# Nanobody substitutions against an acylphosphatase

The target was an acylphosphatase from Bacteria candidate phyla.

Target sequence: MAMAKARAIVRITGEVQGVGFRNFTVRKARPLGLSGYVQNLRDGSVRAEIEGERDQIEKLLEILKTEGPGQIENLEVIWSDYLDEFTGFGIQM

Starting nanobody, numbered sequentially along the chain: QVQLQESGGGLVQAGGSLRLSCAASGSTSSIFRMGWYRQAPGKQREFVAISLDGFIRYAGSVKGRFTISRDNAKNTVYLQMNSLEPEDTAVYYCNVITRSAEYWGQGTQVTVSA

Folding the sequences together gives this model.
Amino acid sequence: MAMAKARAIVRITGEVQGVGFRNFTVRKARPLGLSGYVQNLRDGSVRAEIEGERDQIEKLLEILKTEGPGQIENLEVIWSDYLDEFTGFGIQM
Amino acid sequence: QVQLQESGGGLVQAGGSLRLSCAASGSTSSIFRMGWYRQAPGKQREFVAISLDGFIRYAGSVKGRFTISRDNAKNTVYLQMNSLEPEDTAVYYCNVITRSAEYWGQGTQVTVSA
Repeated sequence: MAMAKARAIVRITGEVQGVGFRNFTVRKARPLGLSGYVQNLRDGSVRAEIEGERDQIEKLLEILKTEGPGQIENLEVIWSDYLDEFTGFGIQM
Repeated sequence: QVQLQESGGGLVQAGGSLRLSCAASGSTSSIFRMGWYRQAPGKQREFVAISLDGFIRYAGSVKGRFTISRDNAKNTVYLQMNSLEPEDTAVYYCNVITRSAEYWGQGTQVTVSA
């Protein structure tokens, strides 16, 4: 069964800013063929919008939870349609 | 539990301007991001502009011609579209992201004639 392309809108809370989390996310997302961005928000959380094969997005999210720097308290995902919005994966300042 | 109502679309000649509005109602206190996407006939919906926590991003094809702004008191986002081209013809959709959900408006048609 082929997984469809999808878009995940992700909010991550915890000790996730100032610990290398954004760079880690970029390094893990690119080899999985994922596009999008990761951004620190003013409330201390991290937001990402990620597009690609759904199973690869889910793999990225598991890698962040199990191998990421800092300490994730919560990781929330809103699934949405693939829109081919991004041409790579990078840090949005 | 957020409802979105777009308005401001219509027919305009190339080089003209339109201002789109999107009013959010309902449970609006947790809105993080408001933005605009568009879909031309036979094409995939594409990103136009977003406003997030004071940060603004535009698609390359509209940068310099379109301006997004917000009126937080009215929970309304605007898209000022200047120097319109026939290639801007599309249904324009308001997009709102809250802490828990994503919402889309019904769309408003913009048609730019040569």

Every structure and every effect on binding described here came from computation, not from experiment.

## CDR1 and CDR2 at the target's strands

The first mutant was R33->K + L52->N. In CDR1, R33 formed a salt bridge with target E49 but lay near the like-charged target R7; in CDR2, L52 only grazed target Y37, Q39, L41 and R47. The pair was classified as affinity-enhancing in the prediction and became the parent sequence. K33, though still near R7, bridged to both E49 and target E85, and N52 hydrogen-bonded to Y37 and Q39. Both residues found new polar partners, so either could have supplied the gain.

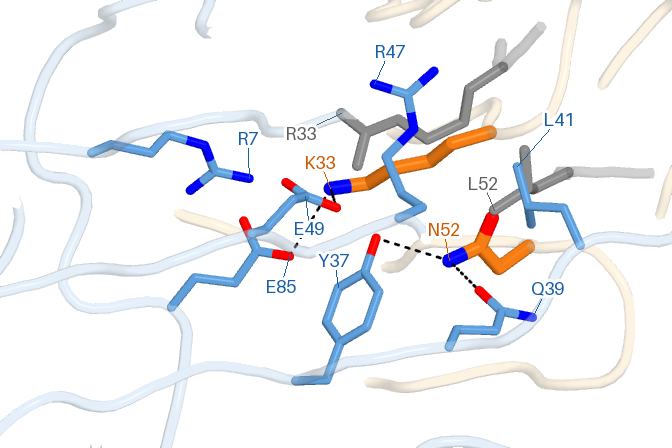
R33->K + L52->N with target Y37, Q39, E49 and E85, showing old side chains in gray, new ones in orange and target residues in blue. In every panel, a dashed line is a polar contact in that particular model; the text follows the consensus of the predictions, so the two can differ.

N52->F + D53->S altered the CDR2 asparagine bonded to target Y37 and Q39, along with its neighbor, which made a backbone hydrogen bond to Q39 and a salt bridge with target R42. Checked in silico, it looked like a downgrade and was dropped. F52 rested against target Y37 and Q92, and S53 bonded to Q39. The new packing probably could not repay the lost asparagine bonds and salt bridge.

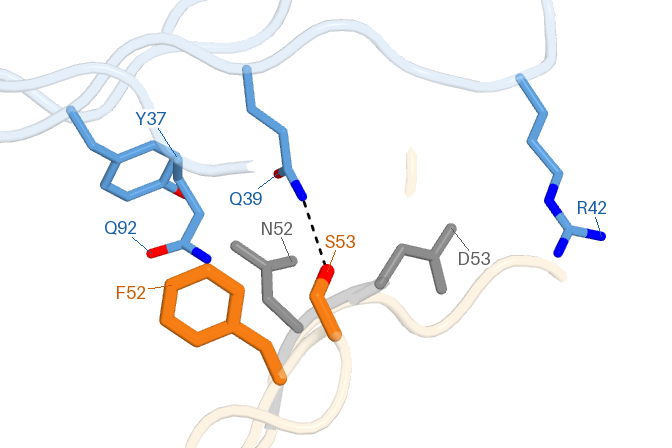
N52->F + D53->S near target Y37, Q39, R42 and Q92.

## Position 100 in CDR3

S100->V replaced a serine that just brushed target I78. Predicted binding remained comparable, and the parent sequence was retained. Valine came no closer to real packing on I78, suggesting a peripheral position. The neighboring binder R99 lost its salt bridge with target D43 at no evident net cost.

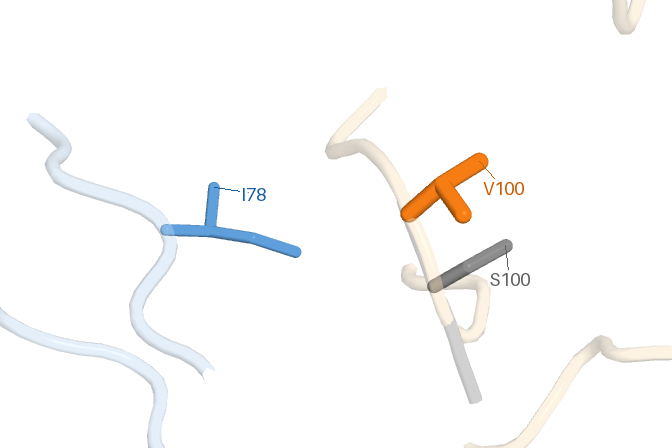
S100->V beside target I78.

## Position 53 in CDR2

D53->Q exchanged the aspartate that paired with target R42 and bonded through its backbone to target Q39. The computed classification was affinity-enhancing, and this mutant became the parent sequence. Q53 lay against Q39 and hydrogen-bonded to the backbone of target N40. Binder F32 shifted from target R47 to R42, while binder I97 gained packing on target R47 and E49. The longer, neutral amide apparently fitted well enough to outweigh the salt bridge.

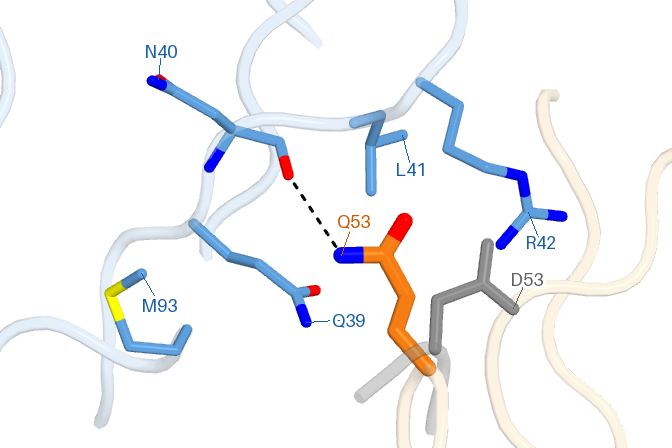
D53->Q among target Q39, N40, L41, R42 and M93.

Q53->Y put an aromatic ring in place of the glutamine that contacted target Q39 and the N40 backbone. In silico this looked like a major downgrade, so Q53 stayed. Y53 made only a backbone hydrogen bond to Q39, and the packing that binder F32 and I97 had just gained was undone. The rigid ring probably could not follow glutamine's path to N40.

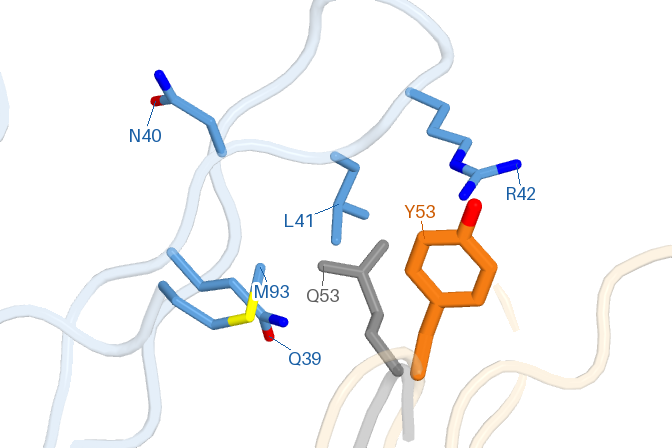
Q53->Y among target Q39, N40, L41, R42 and M93.

## CDR3 along the strands

T98->N changed a residue whose backbone hydrogen-bonded to target R47. Modelled binding deteriorated, and the substitution was discarded. The backbone bond survived, but binder F32 came off target R42 and binder I97 came off target E49. The beta-branched threonine may have helped hold CDR3 in shape, an indirect role that its own contacts would not reveal.

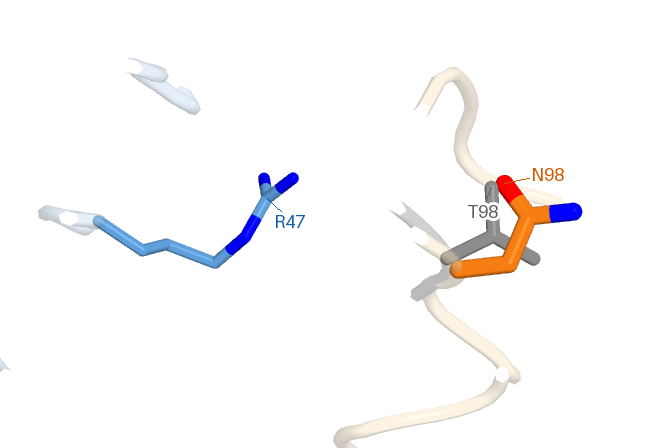
T98->N beside target R47.

In I97->L + E102->Q, the original isoleucine lay against target I9, R47 and E49, while the glutamate formed a salt bridge with target R7, touched I9 and hydrogen-bonded to target S80. The mutant was predicted to be affinity-neutral and was not adopted. L97 kept I9 and E49 but lost R47; Q102 kept I9 and S80 without the salt bridge. Similar shapes seemed sufficient here, although opposing effects could have cancelled.

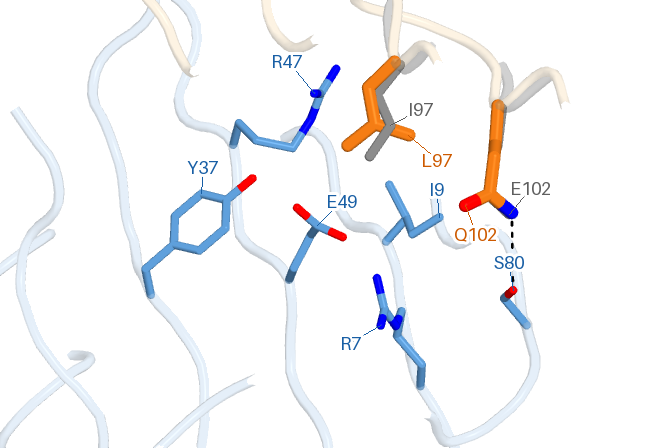
I97->L + E102->Q near target R7, I9, R47, E49 and S80.

## Positions 31 and 32 in CDR1

I31->F enlarged a residue that had only glancing contact with target R42. The computation made it look like a severe downgrade, and I31 was kept. The nanobody took a different pose, in which F31 had no stable target contact. The ring may have disturbed CDR1, but the contacts did not explain so large an effect.

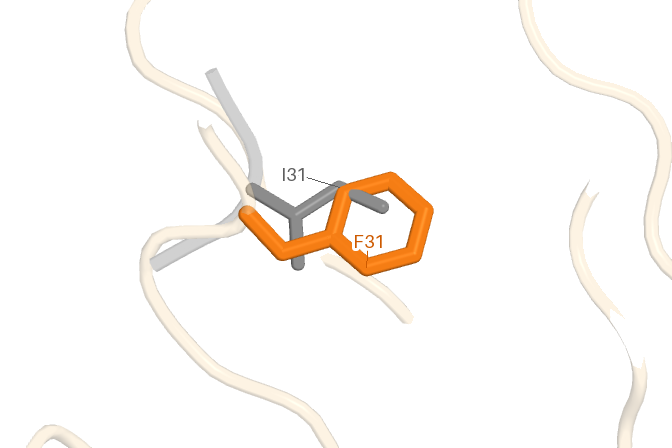
I31->F, with the old binder laid onto the new pose and no target residue near enough to draw.

F32->V shrank the side chain that sat against target L41 and R42. Predicted binding improved greatly, making this the new parent sequence. V32 retained L41, while binder N52 reached target Q92, binder Q53 bonded to the backbone of target M93, and binder R99 settled against target D43. Binder K33 also no longer lay close to target R7. Removing the ring probably let the surrounding loops seat better while preserving a hydrophobic contact.

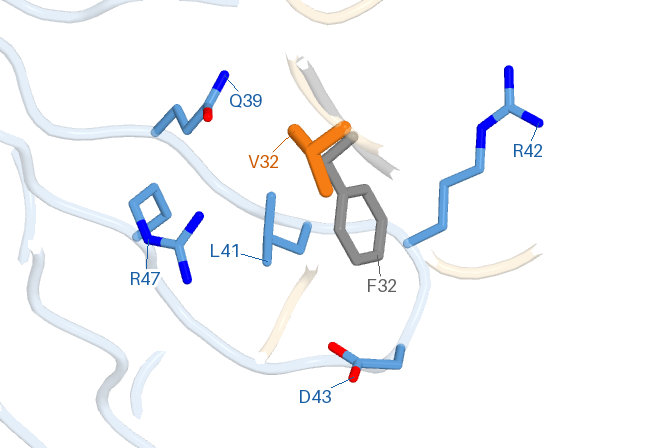
F32->V near target Q39, L41, R42, D43 and R47.

## The target's C terminus and acidic residues

F55->L replaced the CDR2 ring that rested on M93, the target's terminal residue. It was classified as strongly affinity-reducing in the model and rejected. The pose changed, leaving L55 against target E85. A broad aromatic face may have been needed to hold CDR2 against the methionine.

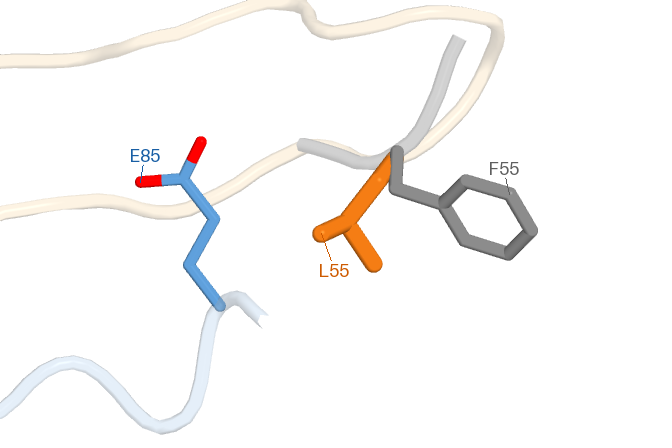
L55 from F55->L near target E85, with the old binder laid onto the new pose.

K33->M + Q53->N removed the charge that bridged target E49 and E85 and shortened the amide that contacted target Q39 and the N40 and M93 backbones. Checked in silico, it looked like a steep downgrade and was set aside. The complex could not be modelled with confidence, so no new contacts could be assigned. Loss of charge and loss of reach were both plausible causes, and this mutant did not separate them.

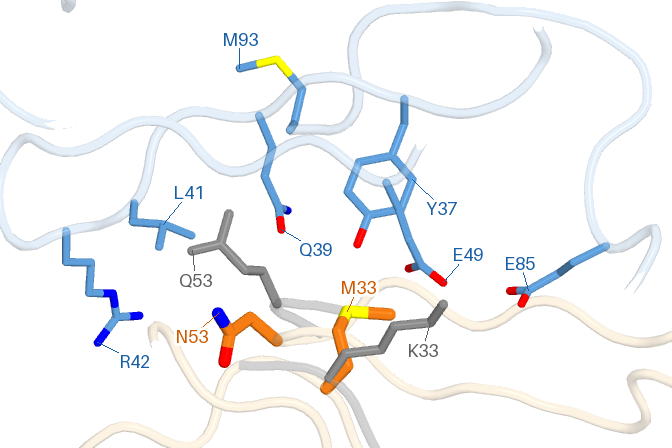
K33->M + Q53->N laid onto the parent's pose, near target Q39, E49, E85 and M93.

F55->Y added a hydroxyl to the ring lying on target M93. Computed binding remained comparable, and the parent sequence stood. Y55 kept the M93 contact; elsewhere, binder I97 gained target E49 and binder N52 lost target Q92. Set beside the leucine result, this suggested that the ring mattered and the hydroxyl added little.

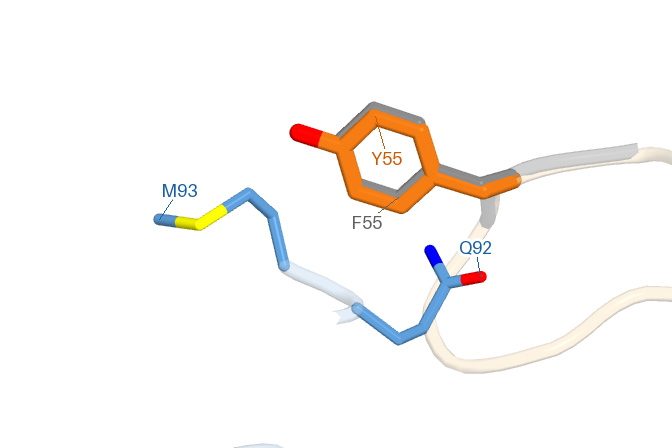
F55->Y beside target Q92 and M93.

K33->R restored the starting residue in place of the lysine paired with target E49 and E85. Its predicted classification was strongly affinity-reducing, so lysine was kept. R33 bridged only to E49 and again lay near target R7. Binder V32, N52 and Q53 lost their packing on target L41, Q92 and Q39, respectively, and new framework hydrogen bonds did not make up for it. Charge alone was apparently insufficient: lysine's compact ammonium group probably fitted between the acids better than a broad guanidinium.

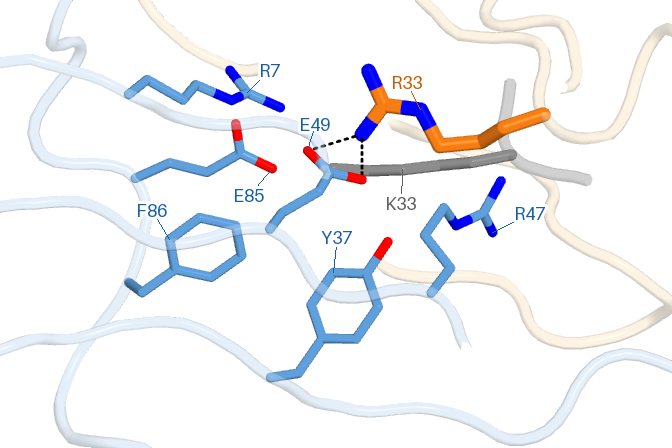
K33->R near target R7, E49 and E85.

## The flanks of CDR2 and the CDR3 loop

R57->G + S100->M removed an arginine that formed a salt bridge and a backbone-directed hydrogen bond with target E85 and leaned on target F86. It also lengthened the serine that skimmed target R47 and I78. In silico the pair looked like a wash, and it was not carried forward. G57 had no lasting contact, M100 only grazed target R11, R47 and I78, and binder F55 moved from target M93 to Q92. R57 may have been less important than its contacts implied, unless the methionine or the repacking compensated.

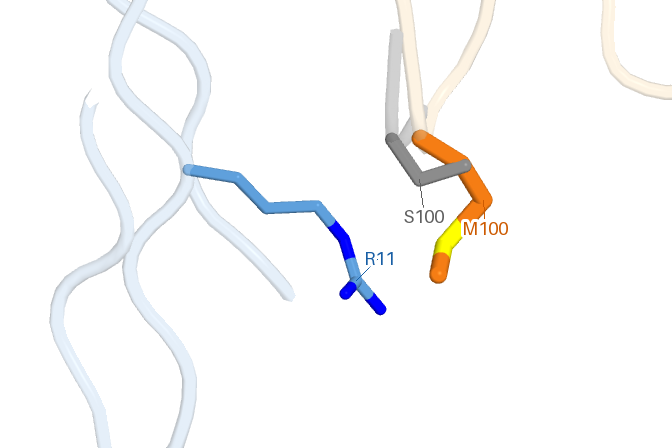
S100->M, from the mutant R57->G + S100->M, beside target R11.

I50->L + T98->N changed a CDR2 residue in marginal contact with target E85 and the CDR3 threonine whose backbone bonded to target R47. Predicted binding deteriorated sharply, leaving the parent sequence in place. The contacts were essentially the same and offered no explanation. T98->N had been unfavorable alone in an earlier parent and probably contributed, but the share due to I50->L was unknown.

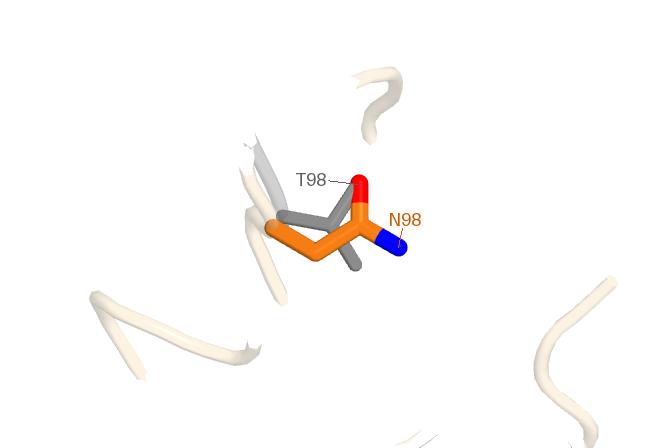
T98->N, from the mutant I50->L + T98->N, with no target residue near enough to draw.

I97->F enlarged the CDR3 side chain that rested on target I9. The model classified it as strongly affinity-reducing, and it was not kept. The nanobody adopted another pose, with F97 against target R47 and E49 and away from I9. Since leucine had been tolerated in a double mutant, the site probably accepted aliphatic residues of similar size but lacked room for a ring.

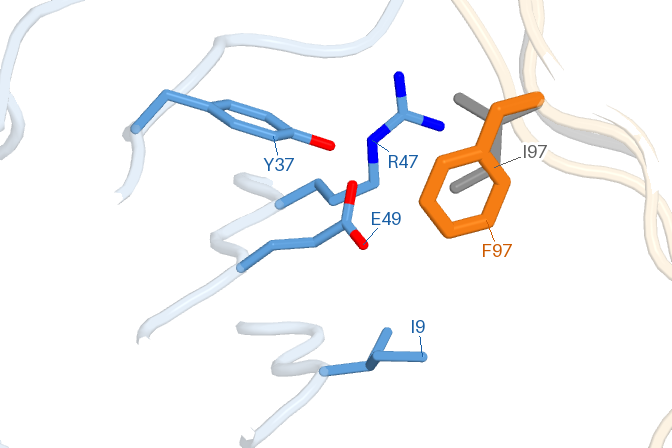
I97->F near target I9, Y37, R47 and E49, with the old binder laid onto the new pose.

## The resulting interface

The best design carried F32->V + R33->K + L52->N + D53->Q. Its interface was modelled with confidence, and its predicted binding was far better than that of the starting nanobody.

Best design: QVQLQESGGGLVQAGGSLRLSCAASGSTSSIVKMGWYRQAPGKQREFVAISNQGFIRYAGSVKGRFTISRDNAKNTVYLQMNSLEPEDTAVYYCNVITRSAEYWGQGTQVTVSA

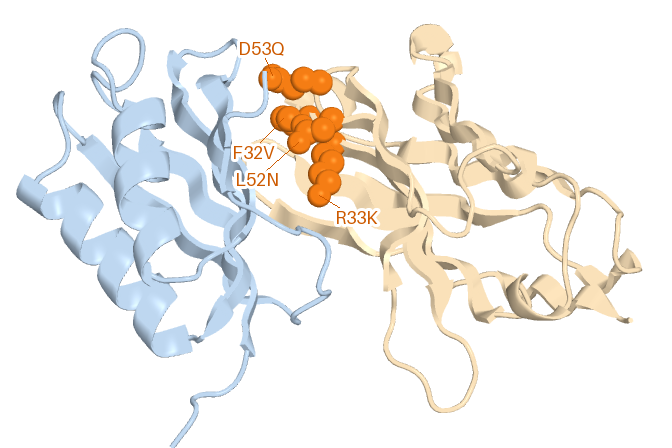
The whole final complex, with the target in pale blue, the binder in pale orange and side chains that differ from the start as orange spheres.

In CDR1, the predictions favored a small hydrophobic residue at position 32 against target L41, and lysine specifically at 33, between target E49 and E85. In CDR2, they favored neutral amides: N52 bonding to target Q39, and Q53 reaching the target backbone at N40 and M93. Position 55 did best with an aromatic ring, phenylalanine or tyrosine, on M93.

In CDR3, they favored an aliphatic residue at 97 on target I9, and threonine over asparagine at 98, where the backbone bonded to target R47. Binder R99 paired with target D43, and binder framework residues Y37, R45, F47 and W104 covered target L83 and E85, but none of these was varied. Position 100 appeared tolerant, as did the charges at 57 and 102, though those were changed only in double mutants.

The predictions argued against phenylalanine at 31, 32 or 97, tyrosine at 53, arginine at 33 and leucine at 55. Overall, they favored side chains sized to let all three loops settle on the target over added bulk or the preservation of every salt bridge.